Target: PqqD family protein from a Nitrososphaerota archaeon: MSVGADYQLSAASSKVALSSRHVKVREEKRGTVIFDTLNEKVYTINETGASILKLLLSGNTLDGTARILAQDYNSDEAAVRSDVIQFVDELAARSLVDKVPAT
Starting binder, a nanobody: QVQLVESGGGLVQPGGRLRLSCAASGFLFFLADMQWYRQSPGTERELVAAIRAGGGSTDYGDSVKGRFTISRDNAKTTVYLEMNSLKPEDTATYYCSARLFIRTYWGRGTQVTVSS

The structures and effects described here were all computed from models and interface scores, not measured by experiment. Residues are numbered sequentially along each chain shown.

## L31Y/R103L

The first mutant, L31Y/R103L, paired a substitution in CDR1 with one in CDR3. It scored far below the parent sequence, which stayed as it was.

In the parent, Leu31 packed on the target's Thr48 and Tyr73, while its backbone hydrogen-bonded to Asn46 and Thr48. Tyr31 kept all of this and added packing on Asp83. At the other site, Arg103 had formed a salt bridge with the target's Glu90, and Leu103 could only pack against it. A greasy side chain beside a charged glutamate is probably a poor match, though the two substitutions were not separated. Leu28 and Phe30 of the binder also lost some contacts.

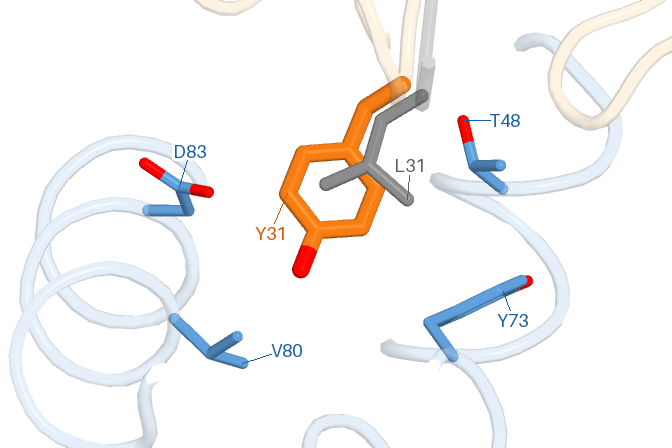
Close-up of L31Y, with the old side chain in gray, the new one in orange and the target's Thr48, Tyr73, Val80 and Asp83 in blue. Here and below, any dashes link polar atoms that lie close in one sampled model; some don't hold up in repeat predictions, and the text doesn't count them.

## S57R/I102V

Next came S57R in CDR2 together with I102V in CDR3. This mutant was computed to be strongly unfavorable, and neither substitution was kept.

Ser57 had sat at the edge of the interface, only just within reach of the target's Arg30. Ile102 was more deeply involved, packing on Tyr43, Ile45 and Arg94. The model of the mutant gave no reliable placement for either new side chain, so the contacts cannot explain the drop. One possible reason is that Arg57 brought a positive charge toward the target's own Arg30. Valine's smaller size may also have mattered.

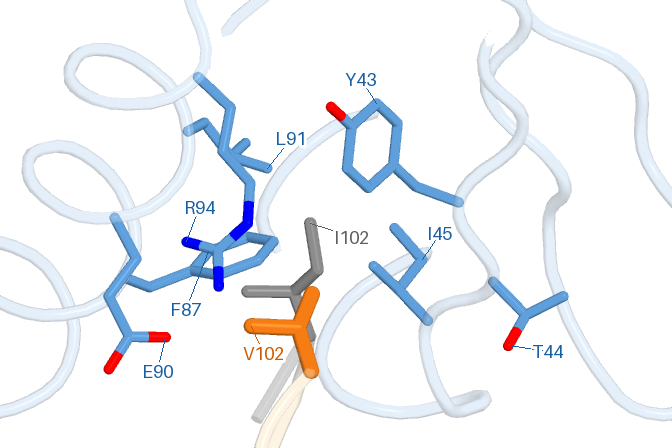
Close-up of I102V, with the target's Tyr43, Thr44, Ile45, Phe87, Glu90, Leu91 and Arg94.

## G54A/L100H

The mutant G54A/L100H changed one residue in CDR2 and one in CDR3. It scored above the parent sequence, and both substitutions were carried forward.

Gly54 had no lasting contact with the target, and Ala54 came only marginally close to Glu47. The clearer change was in CDR3. Leu100 had made slight contact with the target's Asn46, whereas His100 hydrogen-bonded to Asp83, on a target helix. A polar ring plausibly suits an acidic neighbor better than leucine does, but the pair was scored together, so the gain cannot be assigned to His100 alone.

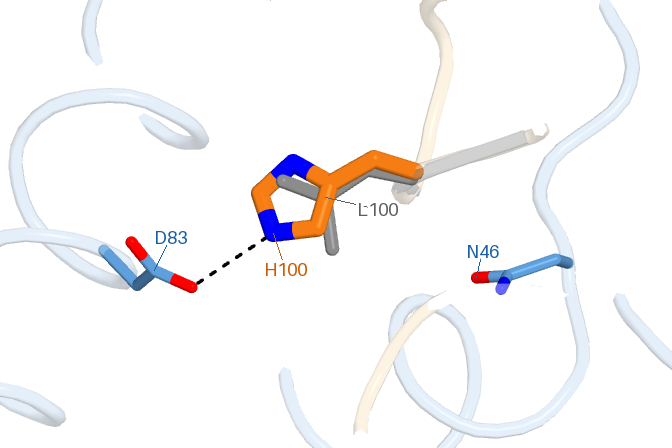
Close-up of L100H, with the target's Asn46 and Asp83.

## L28K/A53T

L28K in CDR1 was combined with A53T in CDR2. The result fell far below the parent sequence, so Leu28 and Ala53 remained.

Leu28 had packed on the target's Ala79, Val80 and Asp83, a patch that is largely greasy with an acid at its side. Ala53 had only grazed Thr48. Neither replacement was placed with confidence, so any explanation is tentative. Lysine's charge is likely to sit poorly against Ala79 and Val80, even with Asp83 nearby. The part played by Thr53 is unknown.

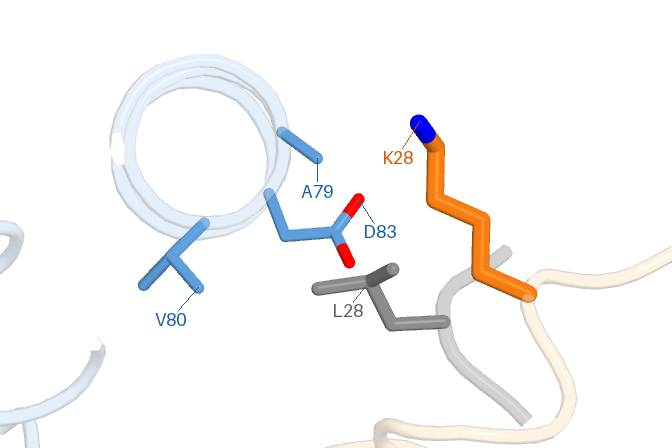
Close-up of L28K, with the target's Ala79, Val80 and Asp83.

## F101H

F101H was a single substitution in CDR3. It was computed to be favorable, scoring above the parent sequence, and His101 was kept.

Phe101 had packed on the target's Thr48, Gly49, Ile52, Asp83 and Phe87, while its backbone hydrogen-bonded to Asn46. His101 retained the backbone bonds and most of the packing, giving up only Thr48. Its side chain also hydrogen-bonded to Asp83 and to the backbone of Gly49. The likely advantage is that histidine is still a flat aromatic ring but can also satisfy polar partners that phenylalanine cannot.

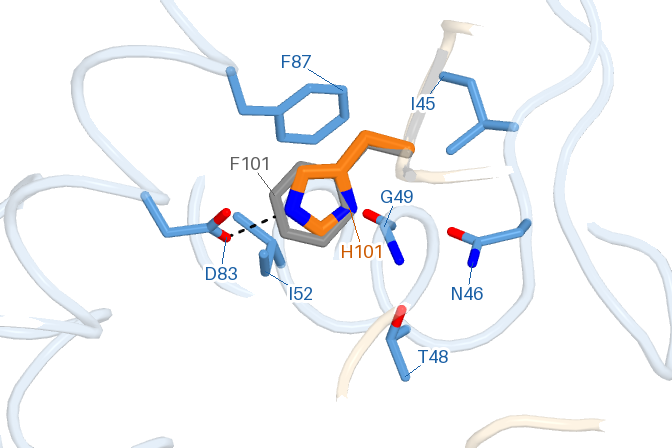
Close-up of F101H, with the target's Ile45, Asn46, Thr48, Gly49, Ile52, Asp83 and Phe87.

## L31M/R99F

This mutant joined L31M in CDR1 to R99F in CDR3. It scored above the parent sequence, and both changes became part of the new parent.

Met31 behaved much like Leu31: it packed on the target's Thr48 and Tyr73 and kept its backbone hydrogen bonds, losing only a contact with Asp83. The change at position 99 was larger. Arg99 had used its side chain to hydrogen-bond to Thr44, whereas Phe99 packed on Thr44, Ile45 and Asn46. Its backbone bond to Asn46 survived. An aromatic ring may cover this strand edge better than a charged chain, but the scores did not separate the two substitutions.

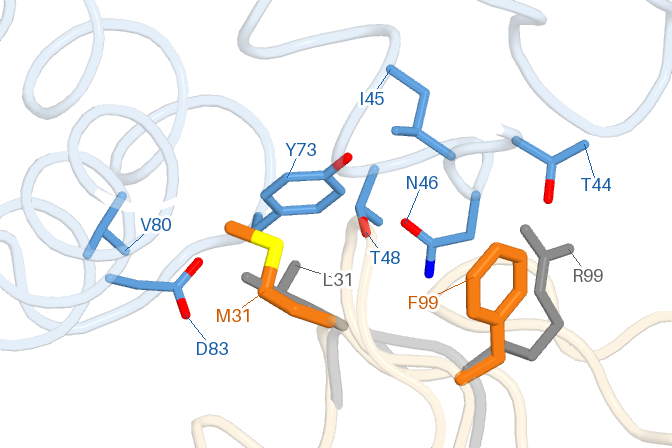
Close-up of L31M and R99F, with the target's Thr44, Ile45, Asn46, Thr48, Tyr73, Val80 and Asp83.

## L28Y/H100R

L28Y in CDR1 was tested with H100R in CDR3. The mutant scored below the parent sequence, so Leu28 and His100 stayed.

Tyr28 packed on the same target residues as Leu28 had: Ala79, Val80 and Asp83. Arg100 appeared to do more than His100, replacing one hydrogen bond to Asp83 with salt bridges to Asp83 and Glu90 and a hydrogen bond to Gln86. Elsewhere, Phe30 lost its packing on Ser75, and His101 lost contacts with Thr48 and Gly49. On balance, the contacts do not account for the lower score.

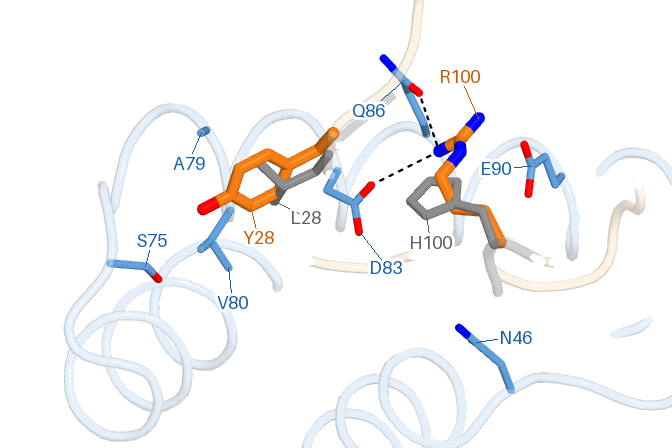
Close-up of L28Y and H100R, with the target's Asn46, Ser75, Ala79, Val80, Asp83, Gln86 and Glu90.

## R103N

R103N replaced a charged CDR3 side chain with a smaller, neutral one. The mutant scored about level with the parent sequence, which was retained.

Arg103 had formed a salt bridge with the target's Glu90 but also sat near Arg94, which carries the same charge. Asn103 hydrogen-bonded to both. Losing an attraction and a repulsion together may explain why so little changed overall.

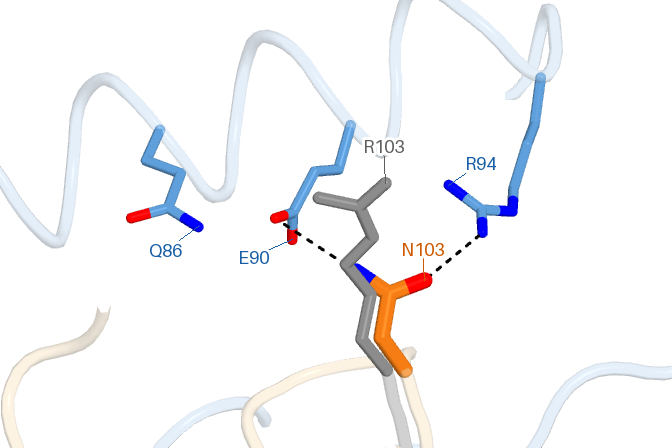
Close-up of R103N, with the target's Gln86, Glu90 and Arg94.

## R103T

R103T tested a shorter side chain at the same CDR3 position. Again the score hardly moved, and Arg103 stayed in the parent.

Thr103 only skimmed the target's Glu90 and Arg94, without the salt bridge that Arg103 had made. The computed interface therefore seems not to depend on that bridge, perhaps because the nearby Arg94 offset some of its value.

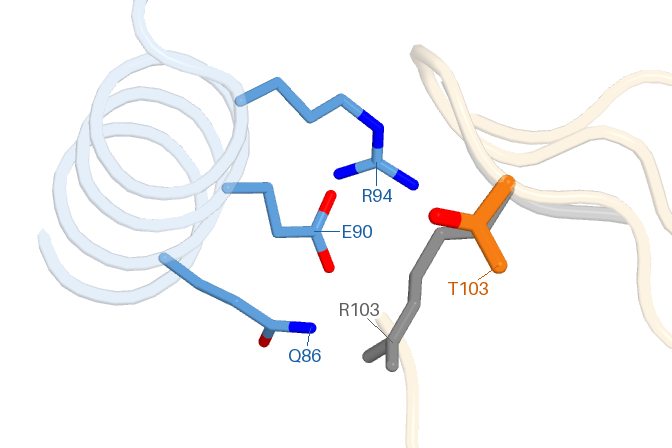
Close-up of R103T, with the target's Gln86, Glu90 and Arg94.

## D33P/I102V

D33P in CDR1 was paired with I102V in CDR3. The mutant scored far below the parent sequence, and neither substitution was adopted.

Asp33 had packed on the target's Asn46. Ile102 had packed on Tyr43, Ile45, Phe87 and Arg94. The model could not place either replacement reliably, so the cause remains uncertain. Proline restricts the backbone, which could have disturbed the CDR1 loop, and valine offers less surface than isoleucine.

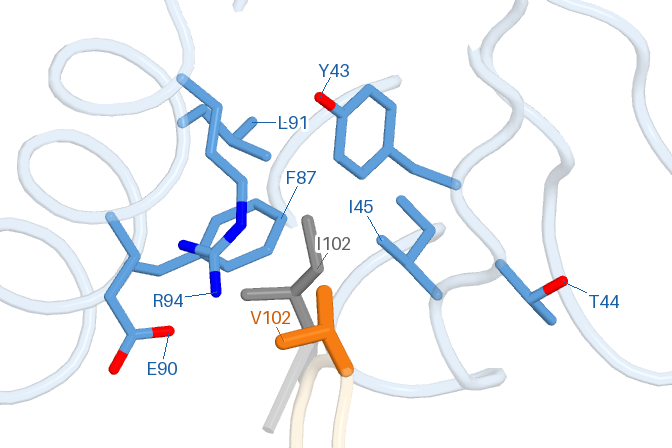
Close-up of I102V, with the target's Tyr43, Thr44, Ile45, Phe87, Glu90, Leu91 and Arg94.

## F99N/H101T

The mutant F99N/H101T exchanged two aromatic CDR3 side chains for smaller polar ones. It was computed to be highly unfavorable, and the parent sequence was left unchanged.

Asn99 kept the backbone hydrogen bond to the target's Asn46 but lost the packing on Thr44, Ile45 and Asn46. Thr101 also kept its backbone bonds to Asn46, yet its side chain made none of the hydrogen bonds that His101 had made to Thr48, Asp83 and the backbone of Gly49. Of the earlier packing, only Gly49 and Phe87 remained. The loss of both rings is the likely reason, in unknown proportions.

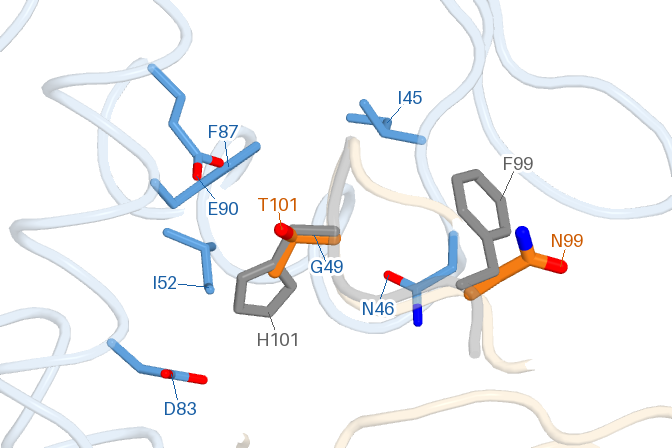
Close-up of H101T and F99N, with the target's Ile45, Asn46, Gly49, Ile52, Asp83, Phe87 and Glu90.

## M31Y

M31Y put a larger, aromatic side chain into CDR1. The score was practically unchanged, and Met31 was kept.

Tyr31 still packed on the target's Thr48 and Tyr73, reached Val80 as well, and preserved the backbone hydrogen bonds to Asn46 and Thr48. Meanwhile, Phe30 lost its contact with Ser75, and His101 lost contacts with Thr48 and Gly49. These small gains and losses may simply have balanced.

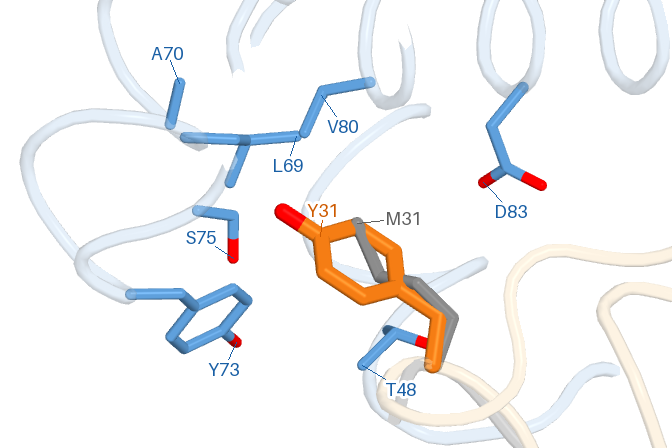
Close-up of M31Y, with the target's Thr48, Leu69, Ala70, Tyr73, Ser75, Val80 and Asp83.

## F30Y

F30Y added a hydroxyl group to a CDR1 ring. This mutant also scored about the same as the parent sequence, so Phe30 stayed.

Both side chains packed on the target's Tyr73 and Ser75, and Tyr30 gained a hydrogen bond to Ser75. That extra bond brought no clear computed benefit, possibly because a polar group gives up contact with water in order to make it.

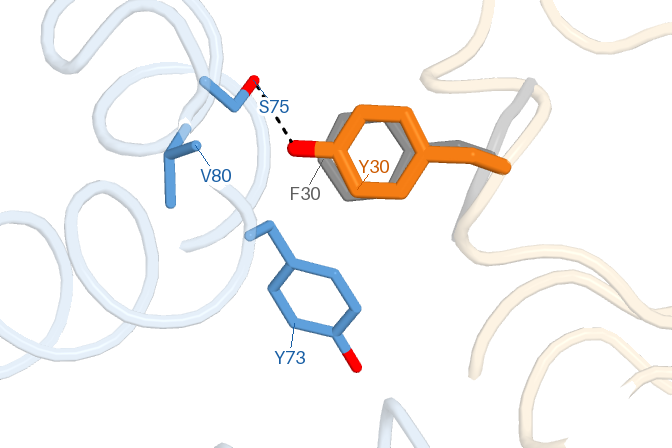
Close-up of F30Y, with the target's Tyr73, Ser75 and Val80.

## R52N/H101S

R52N in CDR2 was joined with H101S in CDR3. The pair scored far below the parent sequence, and both original residues were retained.

Arg52 had packed on the target's Arg30 despite their matching charges, while Asn52 was left with only a faint contact with Glu47. Ser101 preserved the backbone hydrogen bonds to Asn46 but lost every side-chain hydrogen bond His101 had made, along with all its packing except that on Phe87. Serine is probably too small to fill histidine's place, although Asn52 may have contributed too.

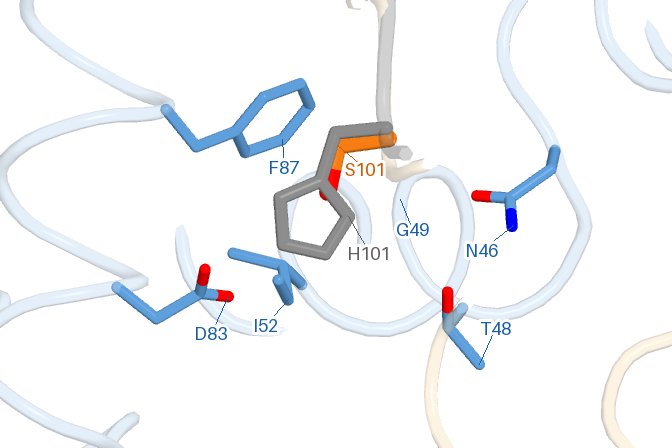
Close-up of H101S, with the target's Asn46, Thr48, Gly49, Ile52, Asp83 and Phe87.

## F99H

F99H swapped one CDR3 aromatic for another. The outcome was close to neutral, and Phe99 remained in the parent sequence.

His99 packed on the same target residues, Thr44, Ile45 and Asn46, and kept the backbone hydrogen bond to Asn46. Its side chain also hydrogen-bonded to the backbone of Thr44. Nearby, His101 and Ile102 each lost some contact. Keeping a flat ring at this position probably preserved most of what Phe99 provided.

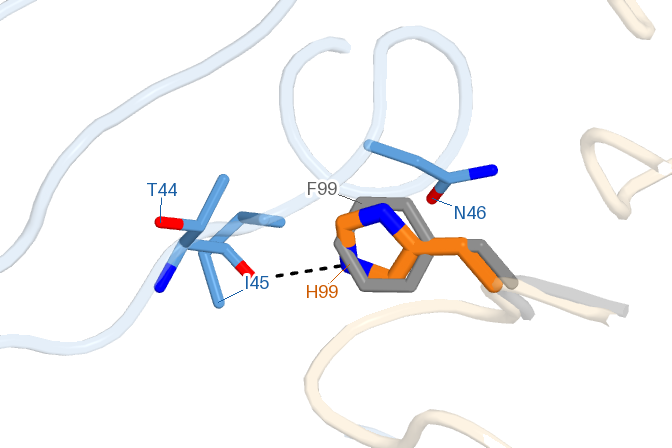
Close-up of F99H, with the target's Thr44, Ile45 and Asn46.

## F99Y/I102A

F99Y and I102A altered two CDR3 positions at once. Their combination scored far below the parent sequence, and neither was carried forward.

Tyr99 gained several side-chain hydrogen bonds around the target's Thr44, Ile45 and Asn46, but packed only on Asn46. Ala102 was left just brushing Thr44, Ile45 and Arg94, where Ile102 had packed on Tyr43, Ile45, Phe87 and Arg94. The Arg103 salt bridge with Glu90 disappeared as well. Alanine's small size is a likely contributor, but the role of Tyr99 was not isolated.

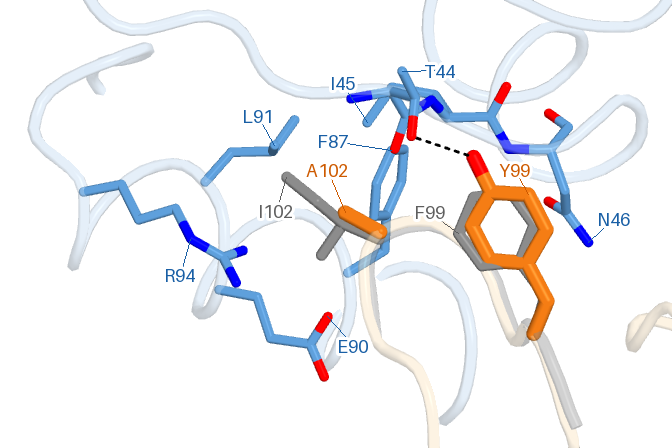
Close-up of I102A and F99Y, with the target's Thr44, Ile45, Asn46, Phe87, Glu90, Leu91 and Arg94.

## F99L/I102F

F99L/I102F moved the aromatic ring from position 99 to position 102. The mutant was computed to be unfavorable relative to the parent sequence, which was kept.

Leu99 packed only on the target's Asn46, losing Thr44 and Ile45. Phe102 covered Ile45, Phe87, Glu90, Leu91 and Arg94, a broad surface that nonetheless came with a lower score. His101 also lost contacts with Thr48 and Gly49. The weaker cover at position 99 may be part of the reason.

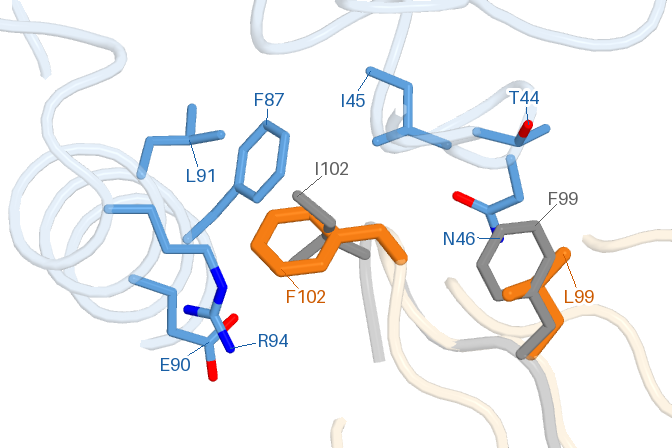
Close-up of I102F and F99L, with the target's Thr44, Ile45, Asn46, Phe87, Glu90, Leu91 and Arg94.

## D33R/R103K

D33R in CDR1 was combined with R103K in CDR3. Together they scored much the same as the parent sequence, and neither was adopted.

Arg33 exchanged Asp33's packing on the target's Asn46 for packing and a salt bridge with Glu47. Lys103 still packed on Glu90 near Arg94, but without the salt bridge. One ionic contact was gained and another lost, which may be why the total barely shifted.

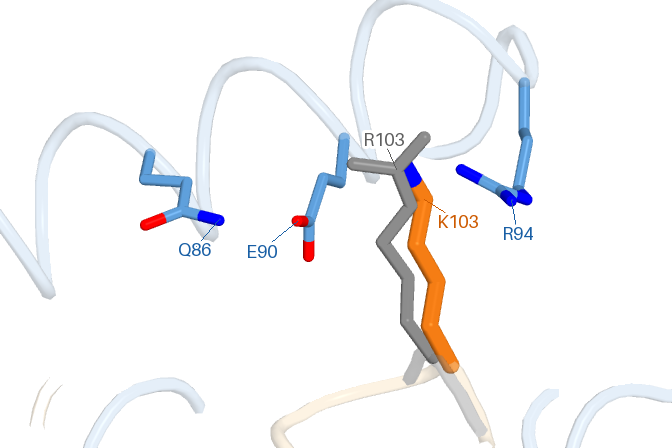
Close-up of R103K, with the target's Gln86, Glu90 and Arg94.

## M31Q/R103S

M31Q in CDR1 was paired with R103S in CDR3. The score was nearly identical to that of the parent sequence, so Met31 and Arg103 stayed.

Gln31 kept the backbone hydrogen bonds to the target's Asn46 and Thr48, lost packing on Tyr73 and gained a hydrogen bond to Asp83. Ser103 replaced the salt bridge to Glu90 with a hydrogen bond. Polar contacts seem to have made up for what was lost at both positions.

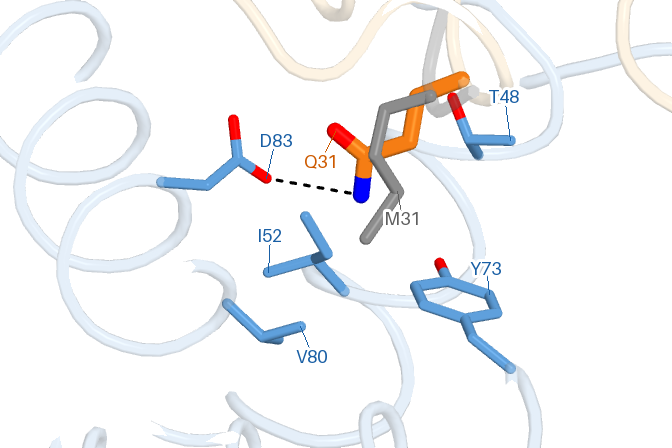
Close-up of M31Q, with the target's Thr48, Ile52, Tyr73, Val80 and Asp83.

## The final design

The best design overall was the parent sequence left after these mutants. It carries L31M, G54A, R99F, L100H and F101H, and it scores far above the starting binder.

Final design: QVQLVESGGGLVQPGGRLRLSCAASGFLFFMADMQWYRQSPGTERELVAAIRAAGGSTDYGDSVKGRFTISRDNAKTTVYLEMNSLKPEDTATYYCSAFHHIRTYWGRGTQVTVSS

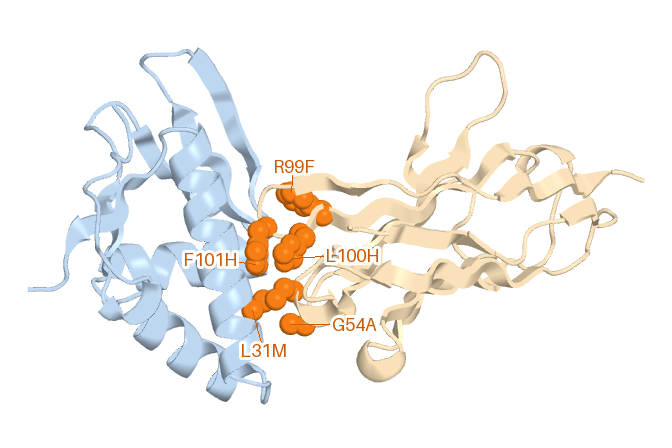
The whole final complex, with the target in pale blue, the binder in pale orange and the side chains that differ from the start shown as orange spheres.

## What this target wants from a binder

The predictions favor a CDR3 that carries most of the interface. Position 101 has the clearest case: histidine scored above phenylalanine on its own, combining a ring with hydrogen bonds to the target's Asp83, Thr48 and the Gly49 backbone. Threonine and serine there belonged to mutants that scored far lower. Position 99 appears to want a flat ring over Thr44 and Ile45. Phenylalanine and histidine were about equal, while asparagine and leucine appeared only in losing pairs, as did tyrosine, alongside I102A.

At position 102, isoleucine is the safest choice. Valine, alanine and phenylalanine all came with lower scores, though never tested alone. Histidine at position 100 suits Asp83, and arginine's extra salt bridges did not help the pair that contained it.

In CDR1, position 28 favors a greasy leucine against Ala79 and Val80; lysine and tyrosine both occurred in losing pairs. Position 31 is forgiving, since its backbone makes the lasting hydrogen bonds, and position 30 accepts phenylalanine or tyrosine. Position 33 tolerated arginine in a neutral pair, but proline is best avoided.

Position 103 needs no salt bridge with Glu90. Asparagine and threonine matched arginine, and lysine and serine did no harm in their pairs. Leucine, the one greasy choice tried there, belonged to a mutant that scored far lower. More broadly, an added hydrogen bond or salt bridge did not reliably raise the score, so polar gains are best sought where the packing is kept.